# Reshaping a nanobody against a halobacterial protein

The target is a putative flavin-nucleotide-binding protein from Halobacteria. Its site combines a helix bearing acidic, hydrophobic and basic side chains with a nearby strand and loop. All structures and binding outcomes here are computed, with none measured.

Target sequence: MTDTWYGHTMAADEIAEFLNEQATGVLCLSKDRRAYGIPMSFAYDADEERAIMDLGFADDSKKREFLETTDEVCLTVYEWDGPHDWTSVVLSGSFEPLSESDVDDDLEAWYYRVAKDIDVSAGDVDLEWYELRAAELSGVALSE

Starting nanobody: EVQLVESGGGLVQAGGSLRLSCVASGIIIENKLHAWYRQPPGNERDWVATIYGTSTDYADSVKGRFTVSRDNAKNTLYLQMNSLEPEDTATYYCWDFRSDIWGQGTLVTVSS

Here is the predicted structure of the unmutated complex.
């Protein structure tokens, strides 16, 4: 564990455990110097260092529009229990669709065990699997 | 034929530790989804932990005290249980997602 001025740098296994415990975060996209943050459910696959998501796209989707112009996607995940008890993880990298053959039954079962799914029953949307592969992954935590 | 065999249960004092093992045969556990469940006396079977590859997830009641792991060379899943409490008393089962096969269980009794 490496301490910083206002917390410690998390080890890879600490990050993986935190990501799967939280299983929700903000997916950050950009278009023409404009930012767009989307709350997303995900499952983290530590062996592949990737976050798995099941995205819904409406017609004329702002989400899809921003994905087309975002070179690197960011997922930010945090927990706050006070100024002396918090955790912050940021995962950045490529964000690519997955085919049905890329998502076997075990990966899908892992996703449904872990992810805190957004209720999509309120709309008629098709879901598409995506992976965020980490090019950079960092976490900082402060506890007492 | 797929078989899961748990072992390592027993009587332990509160605050103690046990390590449960689940030896698999007929399947290879590497990079697959498995779980530990427990059934307290007179109650329903409760989820304890899930492992997918090296990714893990735990029930709130056991976080920080239990650790699930896997030894691929021995085709064995483990549940390391620390800081045991009387409420942890249960029959512990391992489960394989793909085959939907359960072990026969191993009894853990935590005395106060």

Numbering runs sequentially along each chain, without an antibody scheme. The binder's three loops, CDR1 to CDR3, meet the target helix around Asp106 and Trp110, and CDR2 also reaches target Asp47. Each trial modifies the baseline, meaning the best design so far.

## Trial 1: Position 97

The binder gets tyrosine in place of Phe97, a CDR3 residue resting against target Asp105, Asp106 and Ala109. The predicted verdict is impaired binding. The variant cannot be placed reliably, so a poorly accommodated hydroxyl is only a guess.

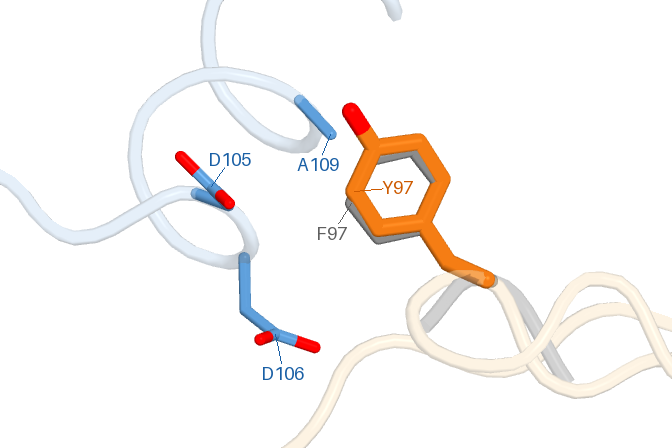
Tyrosine in place of Phe97 near target Asp105, Asp106 and Ala109, with the old side chain gray, the new one orange and target residues blue. Each close-up shows one of several predicted models, with close polar atoms joined by dashes; the text follows the consensus of the predictions, so the two can differ.

## Trial 2: Positions 33 and 97

Tyrosine in place of Phe97 returns alongside phenylalanine in place of Leu33. This CDR1 leucine touches target Asp106, Ala109 and Trp110, with a backbone hydrogen bond to Asp106. With both replacements, the modelled binder falls far below the baseline. No dependable arrangement emerges, though two enlarged side chains might crowd the helix.

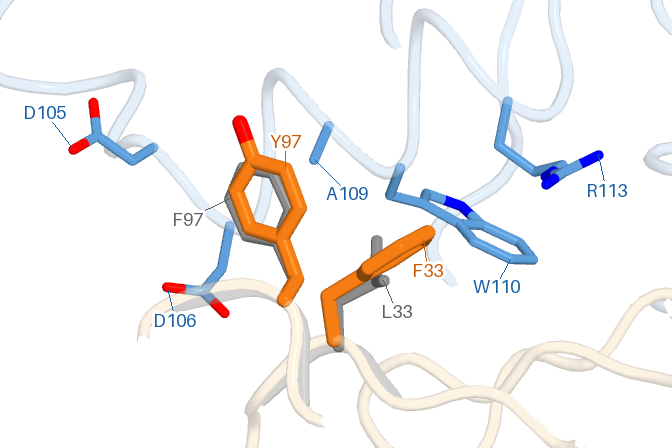
Phenylalanine in place of Leu33 and tyrosine in place of Phe97, near target Asp106, Ala109 and Trp110.

## Trial 3: Positions 52 and 97

Isoleucine goes in place of both Tyr52 and Phe97. In CDR2, Tyr52 lies against target Asp106, Leu107 and Trp110. Predicted target engagement is greatly reduced. The new contacts are uncertain; losing aromatic surface may matter, but the two effects cannot be separated.

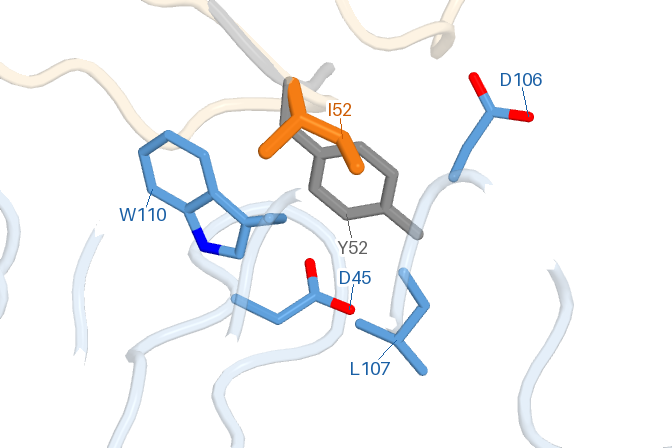
Isoleucine in place of Tyr52, overlaid on the earlier pose near target Asp106, Leu107 and Trp110.

## Trial 4: Position 56

CDR2 receives asparagine in place of Thr56, which only grazes target Asn20 and Trp110. This is expected to weaken binding. The variant has no trustworthy placement, and threonine's faint contacts do not explain the loss.

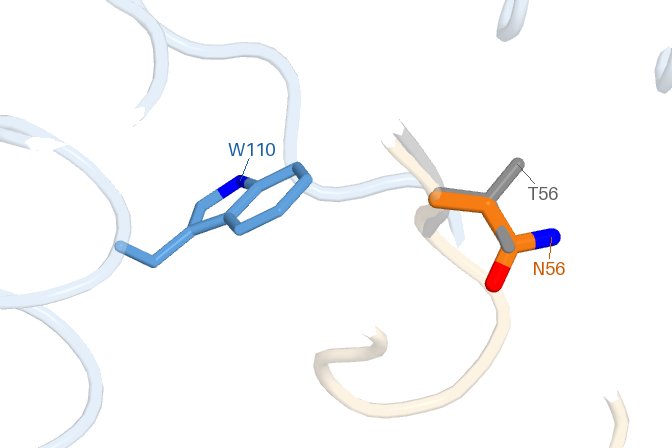
Asparagine in place of Thr56 near target Trp110.

## Trial 5: Position 52

Next comes tryptophan in place of Tyr52, the binder's ring against target Asp106, Leu107 and Trp110. The computed effect on binding is a large reduction. The geometry is unresolved, but the larger ring may not fit tyrosine's space.

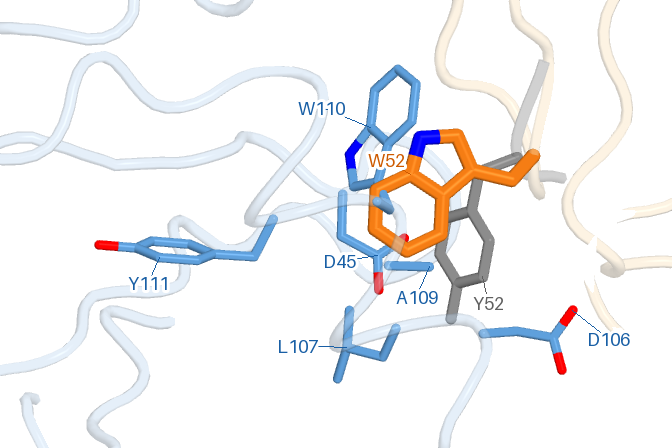
Tryptophan in place of Tyr52, overlaid on the earlier pose near target Asp106, Leu107 and Trp110.

## Trial 6: Positions 54 and 98

Serine goes in place of both Thr54 in CDR2 and Arg98 in CDR3. The threonine touches and hydrogen-bonds to target Asp47, while the arginine forms a salt bridge with target Asp106. If both are introduced, the predicted verdict is improvement, and the pair enters the baseline.

Binder Ser54 keeps the hydrogen bonds with less bulk. Ser98 hardly reaches target Asp106, but binder Lys32 now supplies the salt bridge, so the acid still has a partner. Either replacement could account for the gain.

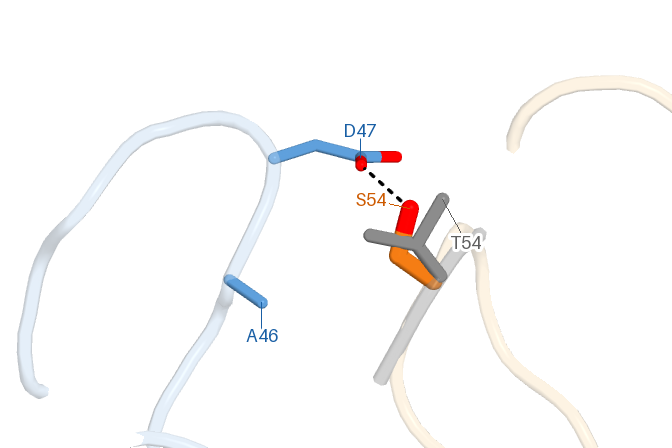
Serine in place of Thr54 near target Ala46 and Asp47.

## Trial 7: Position 55

CDR2 takes asparagine in place of Ser55, which touches target Trp110 and hydrogen-bonds to the backbone of target Tyr44 and Ala46. With asparagine present, the binder is predicted to outbind the baseline, and the replacement stays.

The bond to Tyr44 goes, the Ala46 and Trp110 contacts remain, and the amide now meets and hydrogen-bonds to target Asp45. Its longer polar reach probably suits this acidic edge.

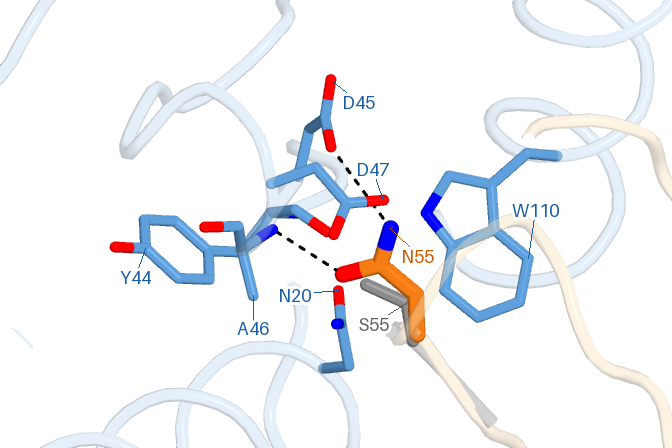
Asparagine in place of Ser55 near target Tyr44, Asp45, Ala46 and Trp110.

## Trial 8: Position 57

This trial puts isoleucine in place of Asp57, a CDR2 residue against target Trp110. Computed target engagement improves, and the replacement is carried forward.

Isoleucine keeps that contact and adds target Arg113 and Val114. A branched hydrocarbon plausibly covers this largely nonpolar patch better than a carboxylate, which is costly to pull out of water.

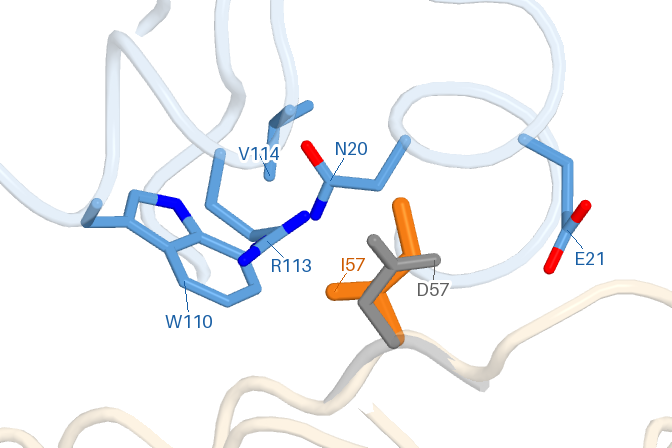
Isoleucine in place of Asp57 near target Trp110, Arg113 and Val114.

## Trial 9: Position 28

CDR1 gets threonine in place of Ile28, which has no lasting contact with the target. This is expected to leave binding about as is. Threonine makes no steady contact either, which likely explains the indifference, and the baseline keeps isoleucine.

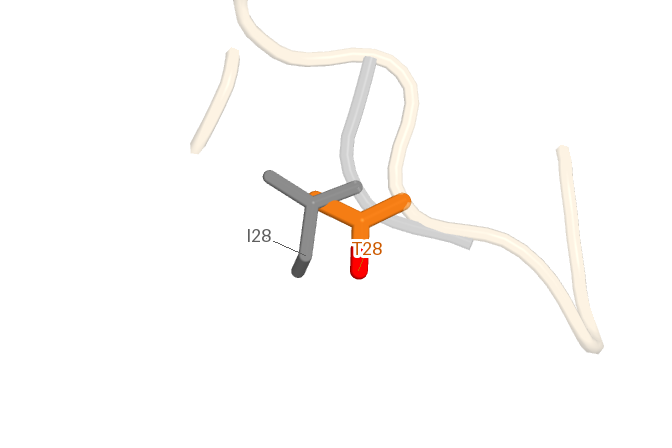
Threonine in place of Ile28, with no target residue close enough to draw.

## Trial 10: Position 98

The binder receives alanine in place of Ser98, which just brushes target Asp106. The predicted effect is roughly neutral, so serine stays. Alanine makes equally faint contact, suggesting that the hydroxyl contributes little.

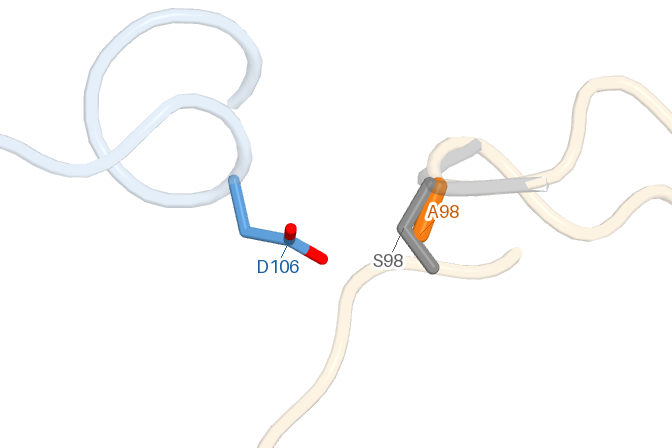
Alanine in place of Ser98 near target Asp106.

## Trial 11: Positions 32 and 55

Arginine in place of Lys32 comes with threonine in place of Asn55. The CDR1 lysine pairs with target Asp106, and the asparagine bonds to target Asp45 and Ala46. The computed verdict is severe impairment.

Arginine keeps the salt bridge but loses lysine's packing. Threonine holds target Ala46 and Trp110 but lets go of Asp45. Either loss may contribute, and a new hydrogen bond from binder Tyr37 to target Arg113 apparently cannot compensate.

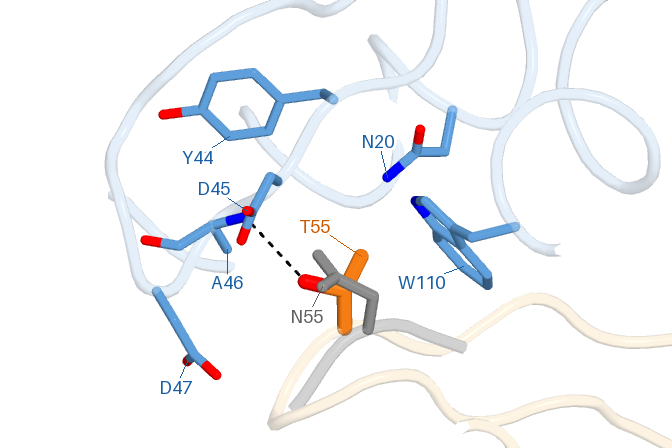
Threonine in place of Asn55 near target Asp45, Ala46 and Trp110.

## Trial 12: Positions 56 and 97

Methionine in place of Thr56 accompanies tryptophan in place of Phe97. The threonine skims target Trp110, while the phenylalanine covers target Asp105, Asp106 and Ala109. With this pair, the binder is predicted to underperform the baseline.

Methionine stays peripheral, and tryptophan loses the Asp105 contact. A poorer ring fit is plausible, although neither replacement is tested alone.

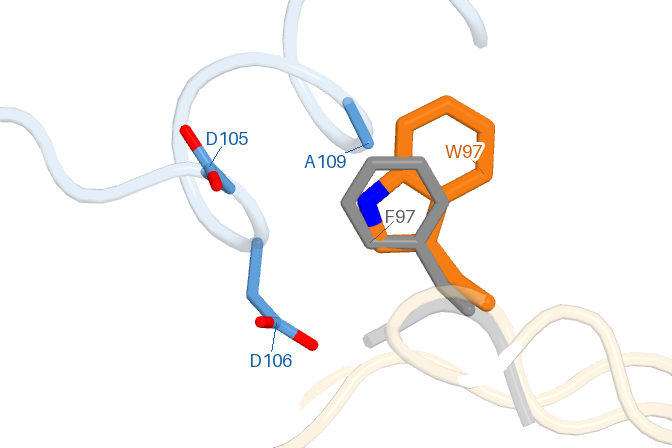
Tryptophan in place of Phe97 near target Asp105, Asp106 and Ala109.

## Trial 13: Position 52

CDR2 takes proline in place of Tyr52, which leans on target Asp106, Leu107 and Trp110. Modelled engagement drops far below the baseline. No reliable complex emerges; proline removes the aromatic ring and restricts the backbone, and either could disrupt the loop's fit.

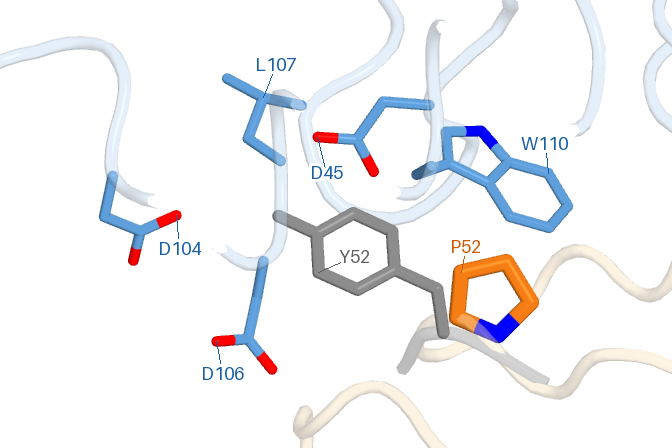
Proline in place of Tyr52, overlaid on the earlier pose near target Asp106, Leu107 and Trp110.

## Trial 14: Positions 55 and 98

The binder gets methionine in place of Asn55, the hydrogen-bond partner of target Asp45 and Ala46, and tyrosine in place of Ser98, which grazes target Asp106. Together they are expected to weaken binding greatly.

Methionine touches target Asp45, Ala46 and Trp110 without hydrogen bonds, while tyrosine remains marginal. Binder Lys32 loses its salt bridge and Ile57 leaves target Arg113, which gains a hydrogen bond from binder Tyr37. The lost polar contacts probably matter, but blame cannot be divided between the replacements.

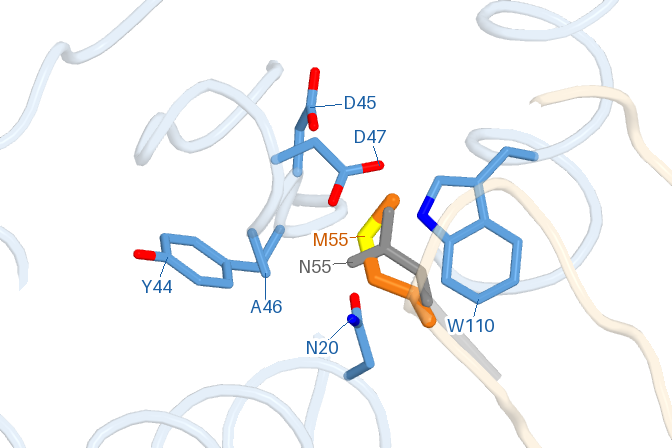
Methionine in place of Asn55 near target Asp45, Ala46 and Trp110.

## Trial 15: Position 33

Phenylalanine in place of Leu33 now comes alone, where leucine contacts target Asp106, Ala109 and Trp110. Judged against the baseline, the predicted effect is a reduction in binding.

The ring retains those contacts and the backbone hydrogen bond, and adds target Arg113. The contacts therefore do not explain the decline, though extra bulk might strain the fit.

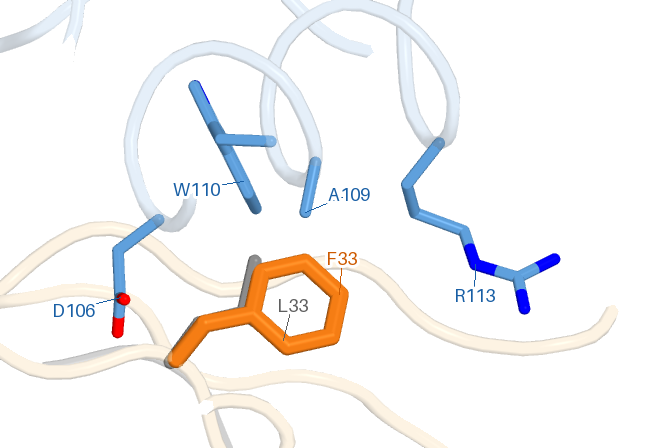
Phenylalanine in place of Leu33 near target Asp106, Ala109, Trp110 and Arg113.

## Trial 16: Positions 55 and 97

Glycine in place of Asn55 joins methionine in place of Phe97. The asparagine spans target Asp45, Ala46 and Trp110, and the phenylalanine meets target Asp105, Asp106 and Ala109. The predicted verdict is a large impairment.

Methionine keeps the ring's partners, whereas glycine loses the hydrogen bonds and scarcely reaches Trp110. That points toward position 55 without clearing methionine.

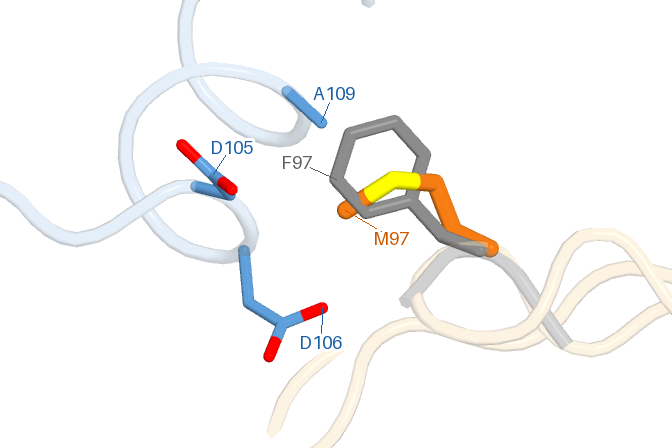
Methionine in place of Phe97 near target Asp105, Asp106 and Ala109.

## What this target wants

The best design carries serine in place of Thr54 and Arg98, asparagine in place of Ser55, and isoleucine in place of Asp57. It is predicted to bind far better than the start. Its confidently modelled interface also includes a salt bridge from binder Lys63 to target Glu21.

Final sequence: EVQLVESGGGLVQAGGSLRLSCVASGIIIENKLHAWYRQPPGNERDWVATIYGSNTIYADSVKGRFTVSRDNAKNTLYLQMNSLEPEDTATYYCWDFSSDIWGQGTLVTVSS

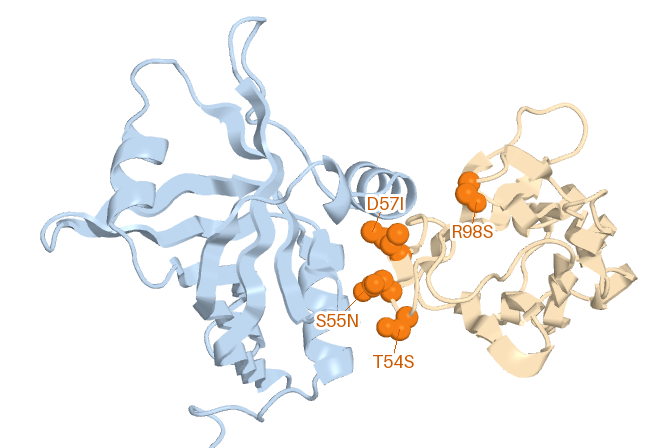
The final complex, with the target pale blue, the binder pale orange and side chains that differ from the start as orange spheres.

Along the target helix, the predictions favor closely fitted hydrophobic and aromatic side chains: binder Leu33, Tyr52, Ile57 and Phe97, supported by Trp47 and Thr50. The target's acids call for polar partners, with binder Asn55 at Asp45, a small hydroxyl side chain at position 54 beside Asp47, and binder Lys32 at Asp106. Binder positions 28 and 98 tolerate the smaller residues tried there.

The predictions argue against larger rings at binder positions 33, 52 and 97, proline at 52 and asparagine at 56. They also disfavor every tested combination that removes Asn55. At this site, matching shape and hydrogen-bond reach appears to count for more than adding bulk.